# Side-chain swaps in a nanobody against a YcgL domain protein

The target was the YcgL domain-containing protein WQ56_16650 from Pseudomonadota.

Target sequence: MHAYVYKSQRKADTYVYLAARDAFDVLPAPLRAELGALAFVLDVALTPDRRLARENPAHVRENLQAQGFHLQMPPRAAADPLTEDWSGDA

Starting nanobody, numbered sequentially along the chain: ELQLVESGGGLVQAGGSLTVSCAASGRTILIFLMGWSRQAPGKERELVAVIDLNGRKKYADTVKGRFTISRDNAKNTLYLQMNSLKPEDTAMYYCAAFDFFSGGYYYWGQGTQVTVSG

Computed backbone of the complex, before any changes:
Amino acid sequence: MHAYVYKSQRKADTYVYLAARDAFDVLPAPLRAELGALAFVLDVALTPDRRLARENPAHVRENLQAQGFHLQMPPRAAADPLTEDWSGDA
Amino acid sequence: ELQLVESGGGLVQAGGSLTVSCAASGRTILIFLMGWSRQAPGKERELVAVIDLNGRKKYADTVKGRFTISRDNAKNTLYLQMNSLKPEDTAMYYCAAFDFFSGGYYYWGQGTQVTVSG
Repeated sequence: MHAYVYKSQRKADTYVYLAARDAFDVLPAPLRAELGALAFVLDVALTPDRRLARENPAHVRENLQAQGFHLQMPPRAAADPLTEDWSGDA
Repeated sequence: ELQLVESGGGLVQAGGSLTVSCAASGRTILIFLMGWSRQAPGKERELVAVIDLNGRKKYADTVKGRFTISRDNAKNTLYLQMNSLKPEDTAMYYCAAFDFFSGGYYYWGQGTQVTVSG
């Protein structure tokens, strides 16, 4: 499975992965509006061995399969409990 | 402005189930990190469950396997299904939203009381 990676021009350090090149219509309109212009960065093969610096490749594959996109947000903001990296079983 | 109003709290016996809801207005919840926190009397507020913009769910260890967070973007509503309730789950439950895109503002509801009797 390939992912096509775009960088938000409005929100720093924010990337969108799409299952198909330029398939921006999979993004809900309010989210697309918040992301602003999206500049293509690269495509990447999500093989079982693929490592991503800040993302779990399995989660990216799951989101691409379920909704057609995956949103990569910047590293956790300091002192923000809702953005803490918790272990989850759902 | 995003406004959050919780409902569905009440008295329930240990082992029972309850769903609390958070109705949002003013803005769509799909652009927020959403979560539930709880606070028992005399204790610090603690995060219980979160759902991110991708729909990924995370839970506190004390509630894993018993609680399920979900959202309905069409109804602009966040839910917390609570099963196998214990007296230690007694708390005021708060809906929370983190505005990632607008510089990190928090929004909180006023809470709904859940009381679990043994």

Every structure and outcome here came from computational prediction, and none was measured in an assay.

## CDR3 and the edge of CDR1

Predicted binding after S102D was weaker. The binder's Ser102, in CDR3, had no consistent partner on the target, and with aspartate there the nanobody could not be placed reliably. No contact explained the loss, and the starting design remained the current lead.

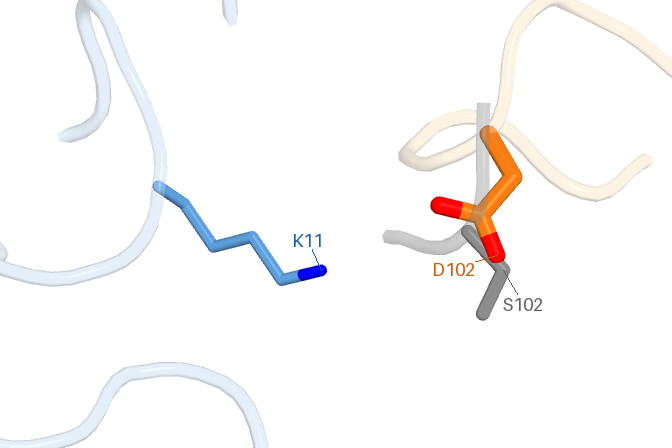
S102D is shown with target Lys11, with the old side chain gray, the new one orange and the target residue blue. Here and below, any dashes link polar atoms that lie close in one sampled model; only those that persist from model to model count as bonds in the text.

As a variant of the current lead, T28S was predicted to be a stronger binder. Threonine and serine, which differ by a methyl group, both rested against target Pro30. Elsewhere, the binder's Leu33, Leu53 and Phe100 gained contact with target Leu82, Met73 and Arg76, respectively, while its Phe100 left target Lys11 and its Phe101 left target Leu31. The smaller side chain may have let the loops settle differently. T28S was carried forward.

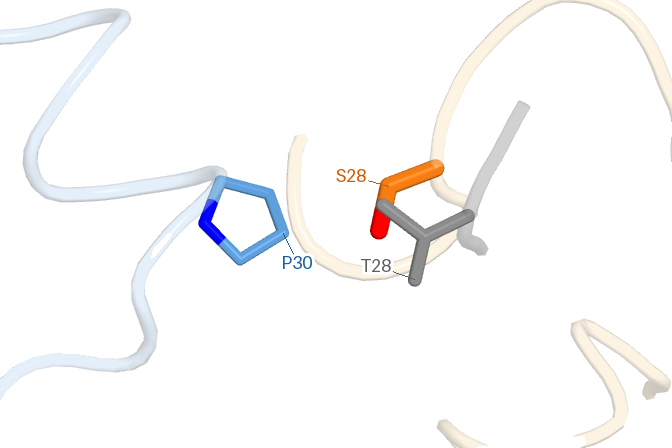
T28S is shown with target Pro30.

Introduced into the current lead, F98H produced no net change in modelled binding. The binder's Phe98 had lain against target Asp80, Leu82 and Thr83. Histidine made no lasting contact, and the binder's Tyr106 lost target Pro81, so this packing appeared dispensable. The swap was not kept.

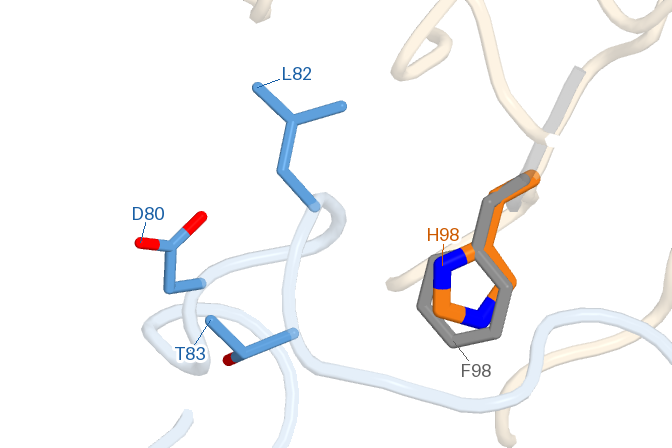
F98H is shown with target Asp80, Leu82 and Thr83.

Per the model, binding after F98H+S102D moved neither up nor down. Here the binder's His98 formed a hydrogen bond to target Asp80, and its Asp102 a salt bridge with target Lys11. Polar groups must shed water to pair, which may explain why these bonds brought no net gain. The current lead stood.

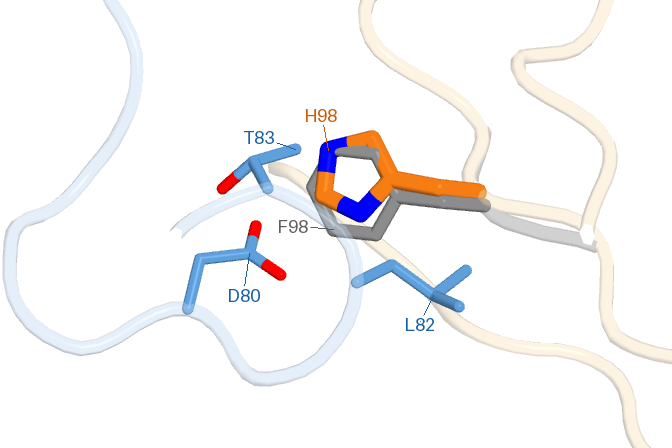
F98H is shown in the double variant, with target Asp80, Leu82 and Thr83.

Computed binding after S102D+Y105K was stronger. Neither binder position held a persistent target contact before or after, so direct contacts did not explain the gain. Y105K was never tried alone, and S102D alone had been tried only in the starting design, so the credit belonged to the pair. Both swaps joined T28S in the current lead.

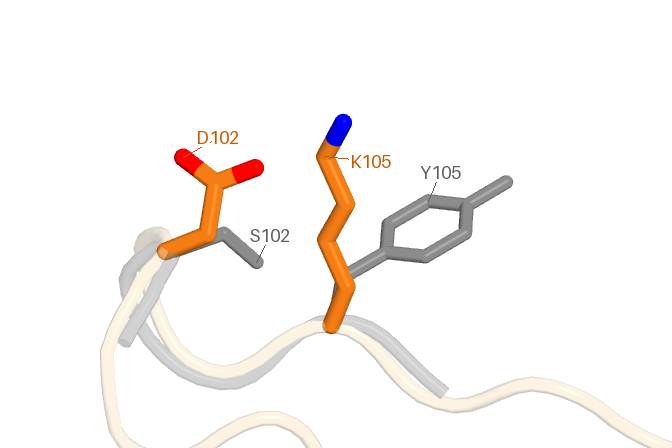
S102D+Y105K is shown, with no target residue near enough to draw.

## The loops around target Leu71 and Lys11

The N54K variant was predicted to be a far weaker binder than the current lead. The binder's Asn54, in CDR2, had nestled against target Asn63, His70 and Leu71, with hydrogen bonds to Gln67 and to the Leu71 backbone. With lysine, no dependable complex emerged. A long, charged side chain probably could not replace a short amide in so close a fit, and Asn54 stayed.

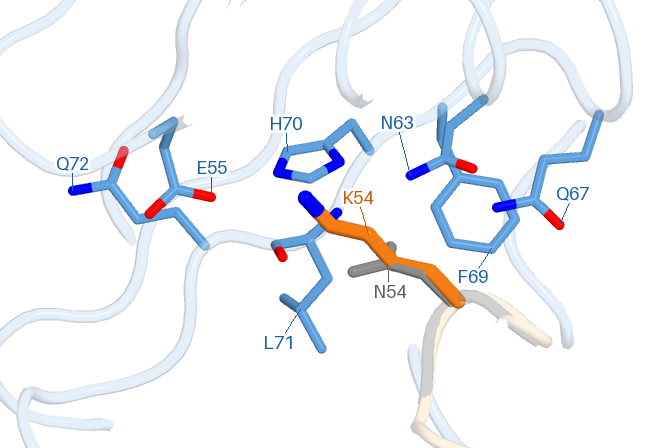
N54K is overlaid on the earlier design's pose, with target residues including Asn63, Gln67, His70 and Leu71.

Placing F101L in the current lead produced a loss in predicted binding. The binder's Phe101, in CDR3, had pressed against target Lys11, Thr14, Glu34 and Pro74. Leucine only grazed these residues and target Leu31, while the binder's Ile31 lost its contact with Leu31. Hydrophobicity alone seemed insufficient without the broad face of the ring, and the swap was dropped.

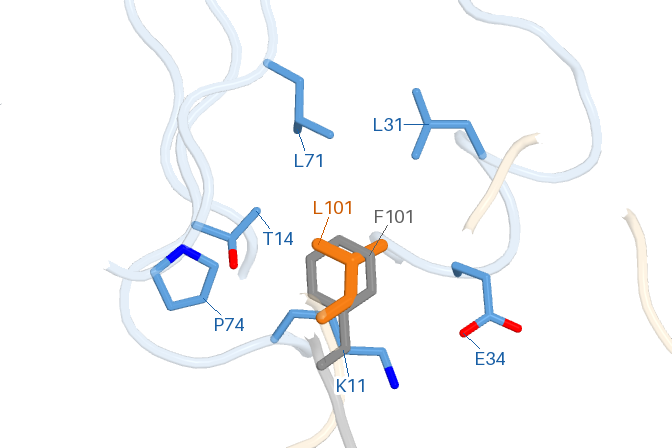
F101L is shown with target Lys11, Thr14, Leu31, Glu34, Leu71 and Pro74.

In the model, binding after L53W moved sharply downward. Tryptophan kept the contacts that the binder's Leu53 had made with target Leu71 and Met73, and added a hydrogen bond to the Leu71 backbone. However, the nanobody shifted: its Ile31 lost target Pro30 and Leu31, its Asn54 lost the bond to target Gln67, and its Arg27 approached the similarly charged target Lys11. The bulky ring apparently fitted at the expense of the wider interface. Leu53 was retained.

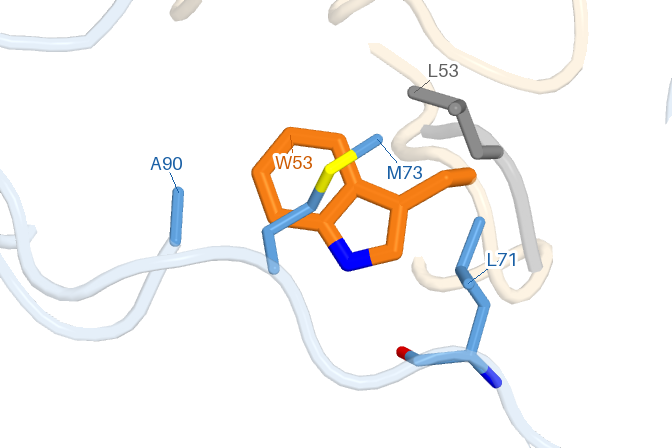
L53W is shown with target Leu71, Met73 and Ala90.

Predicted binding after A97L was far weaker. The binder's Ala97, at the base of CDR3, had no regular target contact, yet the leucine variant gave no trustworthy binding arrangement. The contacts offered no explanation, although added bulk at a loop's base can disturb its shape. Alanine stayed.

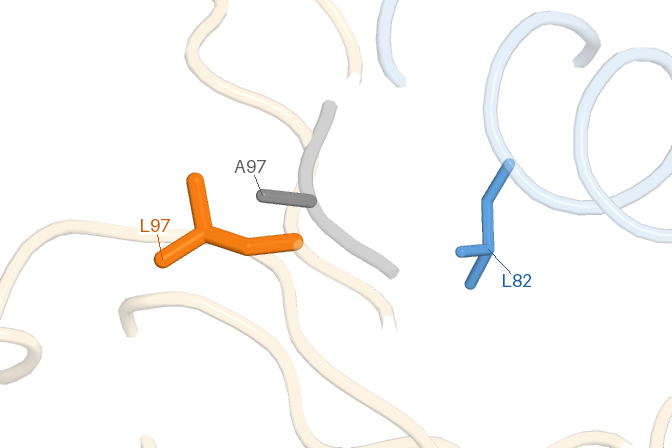
A97L is shown with target Leu82.

As a variant of the current lead, F101Y was modelled as a weaker binder. Tyrosine kept target Lys11 and Pro74, reached Met73 and hydrogen-bonded to Thr14, but no longer lay against Glu34. The binder's Ile31 also lost target Pro30 and Leu31, and its Arg27 drew near target Lys11. Accommodating the hydroxyl may have displaced CDR1, and the swap was not kept.

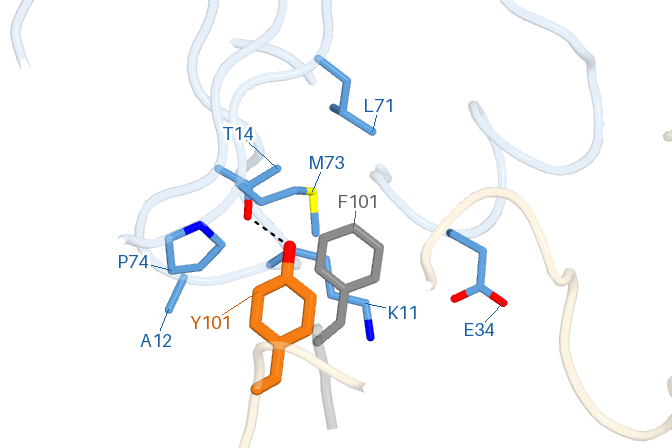
F101Y is shown with target residues including Lys11, Thr14, Glu34, Met73 and Pro74.

## CDR1 at target Pro30 and Leu82

Introduced into the current lead, L30V produced a loss in computed binding. Valine touched target Pro28 and Pro30, as the binder's Leu30 had. Farther away, the binder's Phe101 lost target Pro74, although its Phe100 regained target Lys11 and its Lys58 bonded to the backbone of target Trp86. These mixed changes gave no clear cause. Leu30 remained.

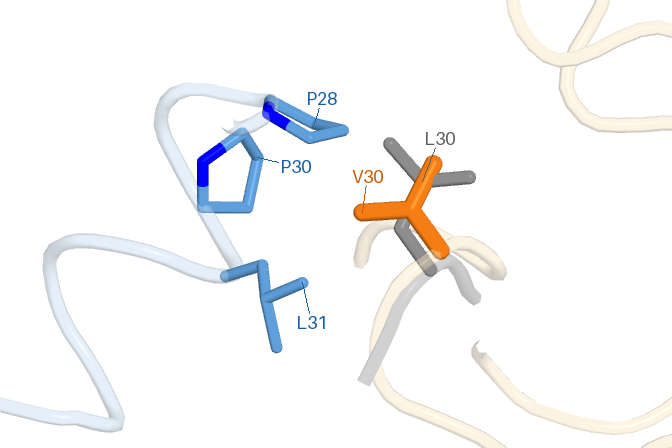
L30V is shown with target Pro28, Pro30 and Leu31.

Per the model, binding after L33K stayed about level. Lysine preserved this binder position's contact with target Leu82, adding a hydrogen bond to its backbone and a salt bridge with target Asp80. Meanwhile, the binder's Tyr106 lost its hydrogen bond to Asp80, so the gains may have been offset by an exchange of partners. The current lead was unchanged.

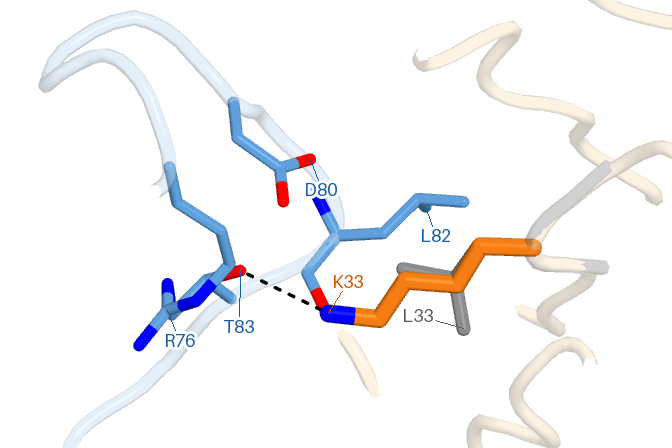
L33K is shown with target Arg76, Asp80, Leu82 and Thr83.

Expected binding after S28I was much weaker. The binder's Ser28 had sat against target Pro30, whereas the isoleucine variant could not be positioned with confidence. Together with serine's advantage over threonine, this suggested little room for a larger, branched side chain beside the proline. Ser28 was kept.

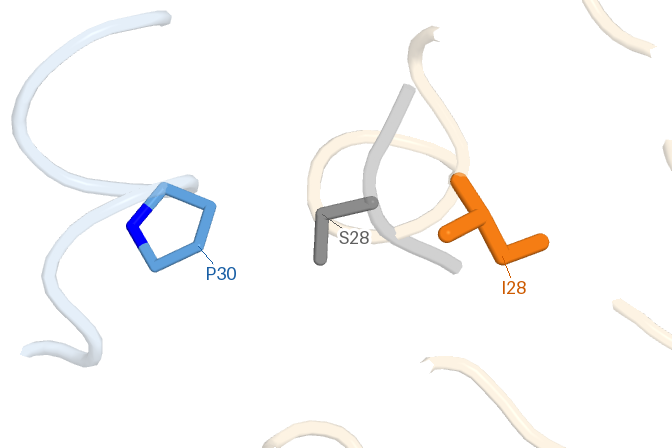
S28I is overlaid on the earlier design's pose, with target Pro30.

## The CDR3 tip and its CDR1 neighbour

The F100V variant was predicted to bind more strongly than the current lead. The binder's Phe100 had touched target Met73 and Arg76, and valine kept only Met73. However, the binder's Val50, Asp52 and Phe101 gained contact with target Leu82, Met73 and Leu35, respectively. Removing the ring plausibly let the surrounding residues sit closer. F100V was carried forward.

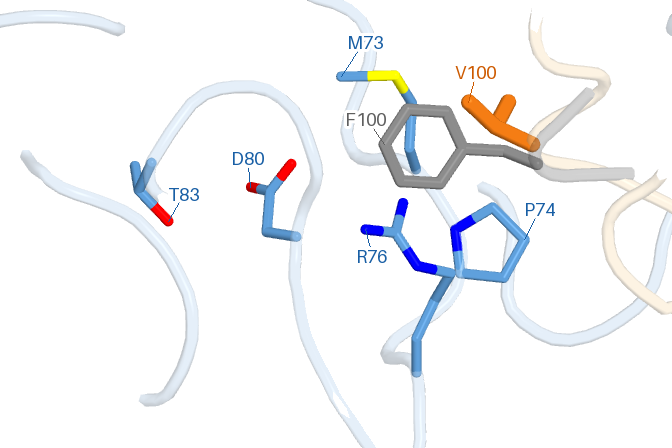
F100V is shown with target Met73, Pro74, Arg76, Asp80 and Thr83.

Adding I31K+F101G to the current lead produced a large loss in predicted binding. The binder's Ile31 had covered target Pro30 and Glu34, and its Phe101 had met target Lys11, Thr14, Glu34, Leu35 and Pro74. The variant yielded no reliable complex. Lost hydrophobic packing was a likely cause, but neither swap could be blamed individually, and neither was kept.

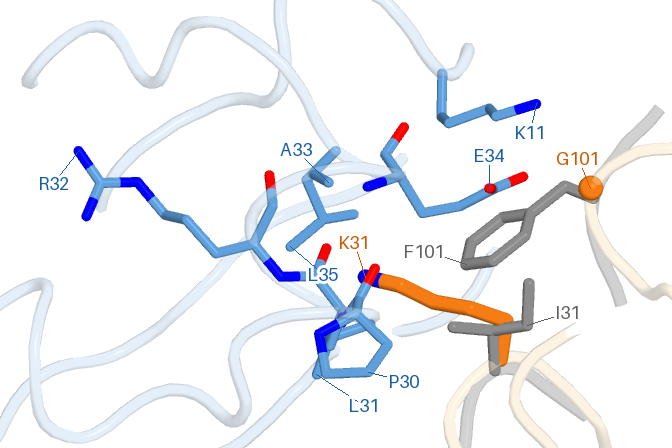
I31K+F101G is overlaid on the earlier design's pose, with target residues including Lys11, Pro30, Glu34 and Leu35.

According to the model, binding after F101H fell steeply. Whereas the binder's Phe101 had occupied the site lined by target Lys11, Thr14, Glu34, Leu35 and Pro74, histidine left the nanobody's placement uncertain. Its ring is smaller and more polar. Read alongside leucine and tyrosine, it suggested a site suited to a flat, wholly nonpolar ring, and Phe101 stayed.

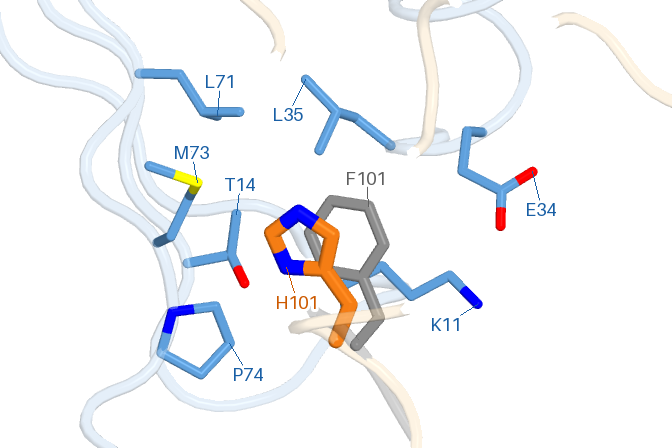
F101H is overlaid on the earlier design's pose, with target residues including Lys11, Thr14, Glu34, Leu35 and Pro74.

## The whole interface

The best design overall carried T28S+F100V+S102D+Y105K. It ranked far above the start, with a confidently predicted interface.

Final sequence: ELQLVESGGGLVQAGGSLTVSCAASGRSILIFLMGWSRQAPGKERELVAVIDLNGRKKYADTVKGRFTISRDNAKNTLYLQMNSLKPEDTAMYYCAAFDVFDGGKYYWGQGTQVTVSG

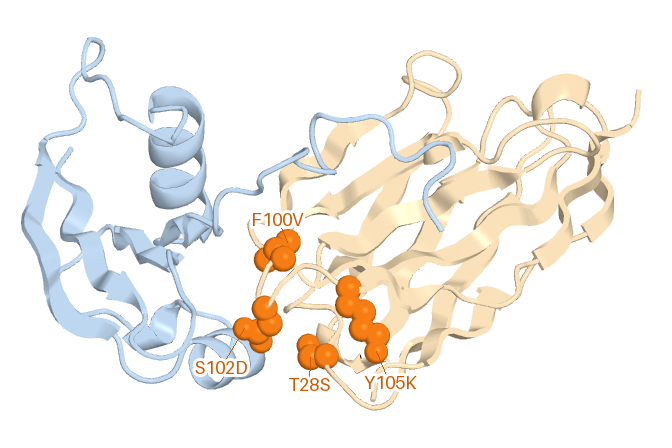
The final complex is shown with the target pale blue, the binder pale orange and the side chains that differ from the start as orange spheres.

The predictions favored a binder anchored by Phe101, between target Lys11, Glu34 and Pro74, and by Asn54, whose short amide reached the target Leu71 backbone. Around these, they preferred modest size: serine at binder position 28, leucine at 30 and 53, alanine at 97 and valine at 100. Asp102 and Lys105 were favored as a pair, with Asp102 forming a salt bridge to target Lys11 in the final model.

That model also placed the binder's Ile31 against target Pro30, paired its Arg27 and Arg56 with target Glu34 and Glu62, and gathered hydrophobic side chains around target Trp86, although these contributions were not isolated. Binder positions 33 and 98 tolerated the polar swaps tried, without benefit. The predictions argued against extra bulk at 28, 53 and 97, valine at 30, lysine at 54 and every tested replacement of Phe101, and against gaining a local hydrogen bond at the cost of packing in another loop.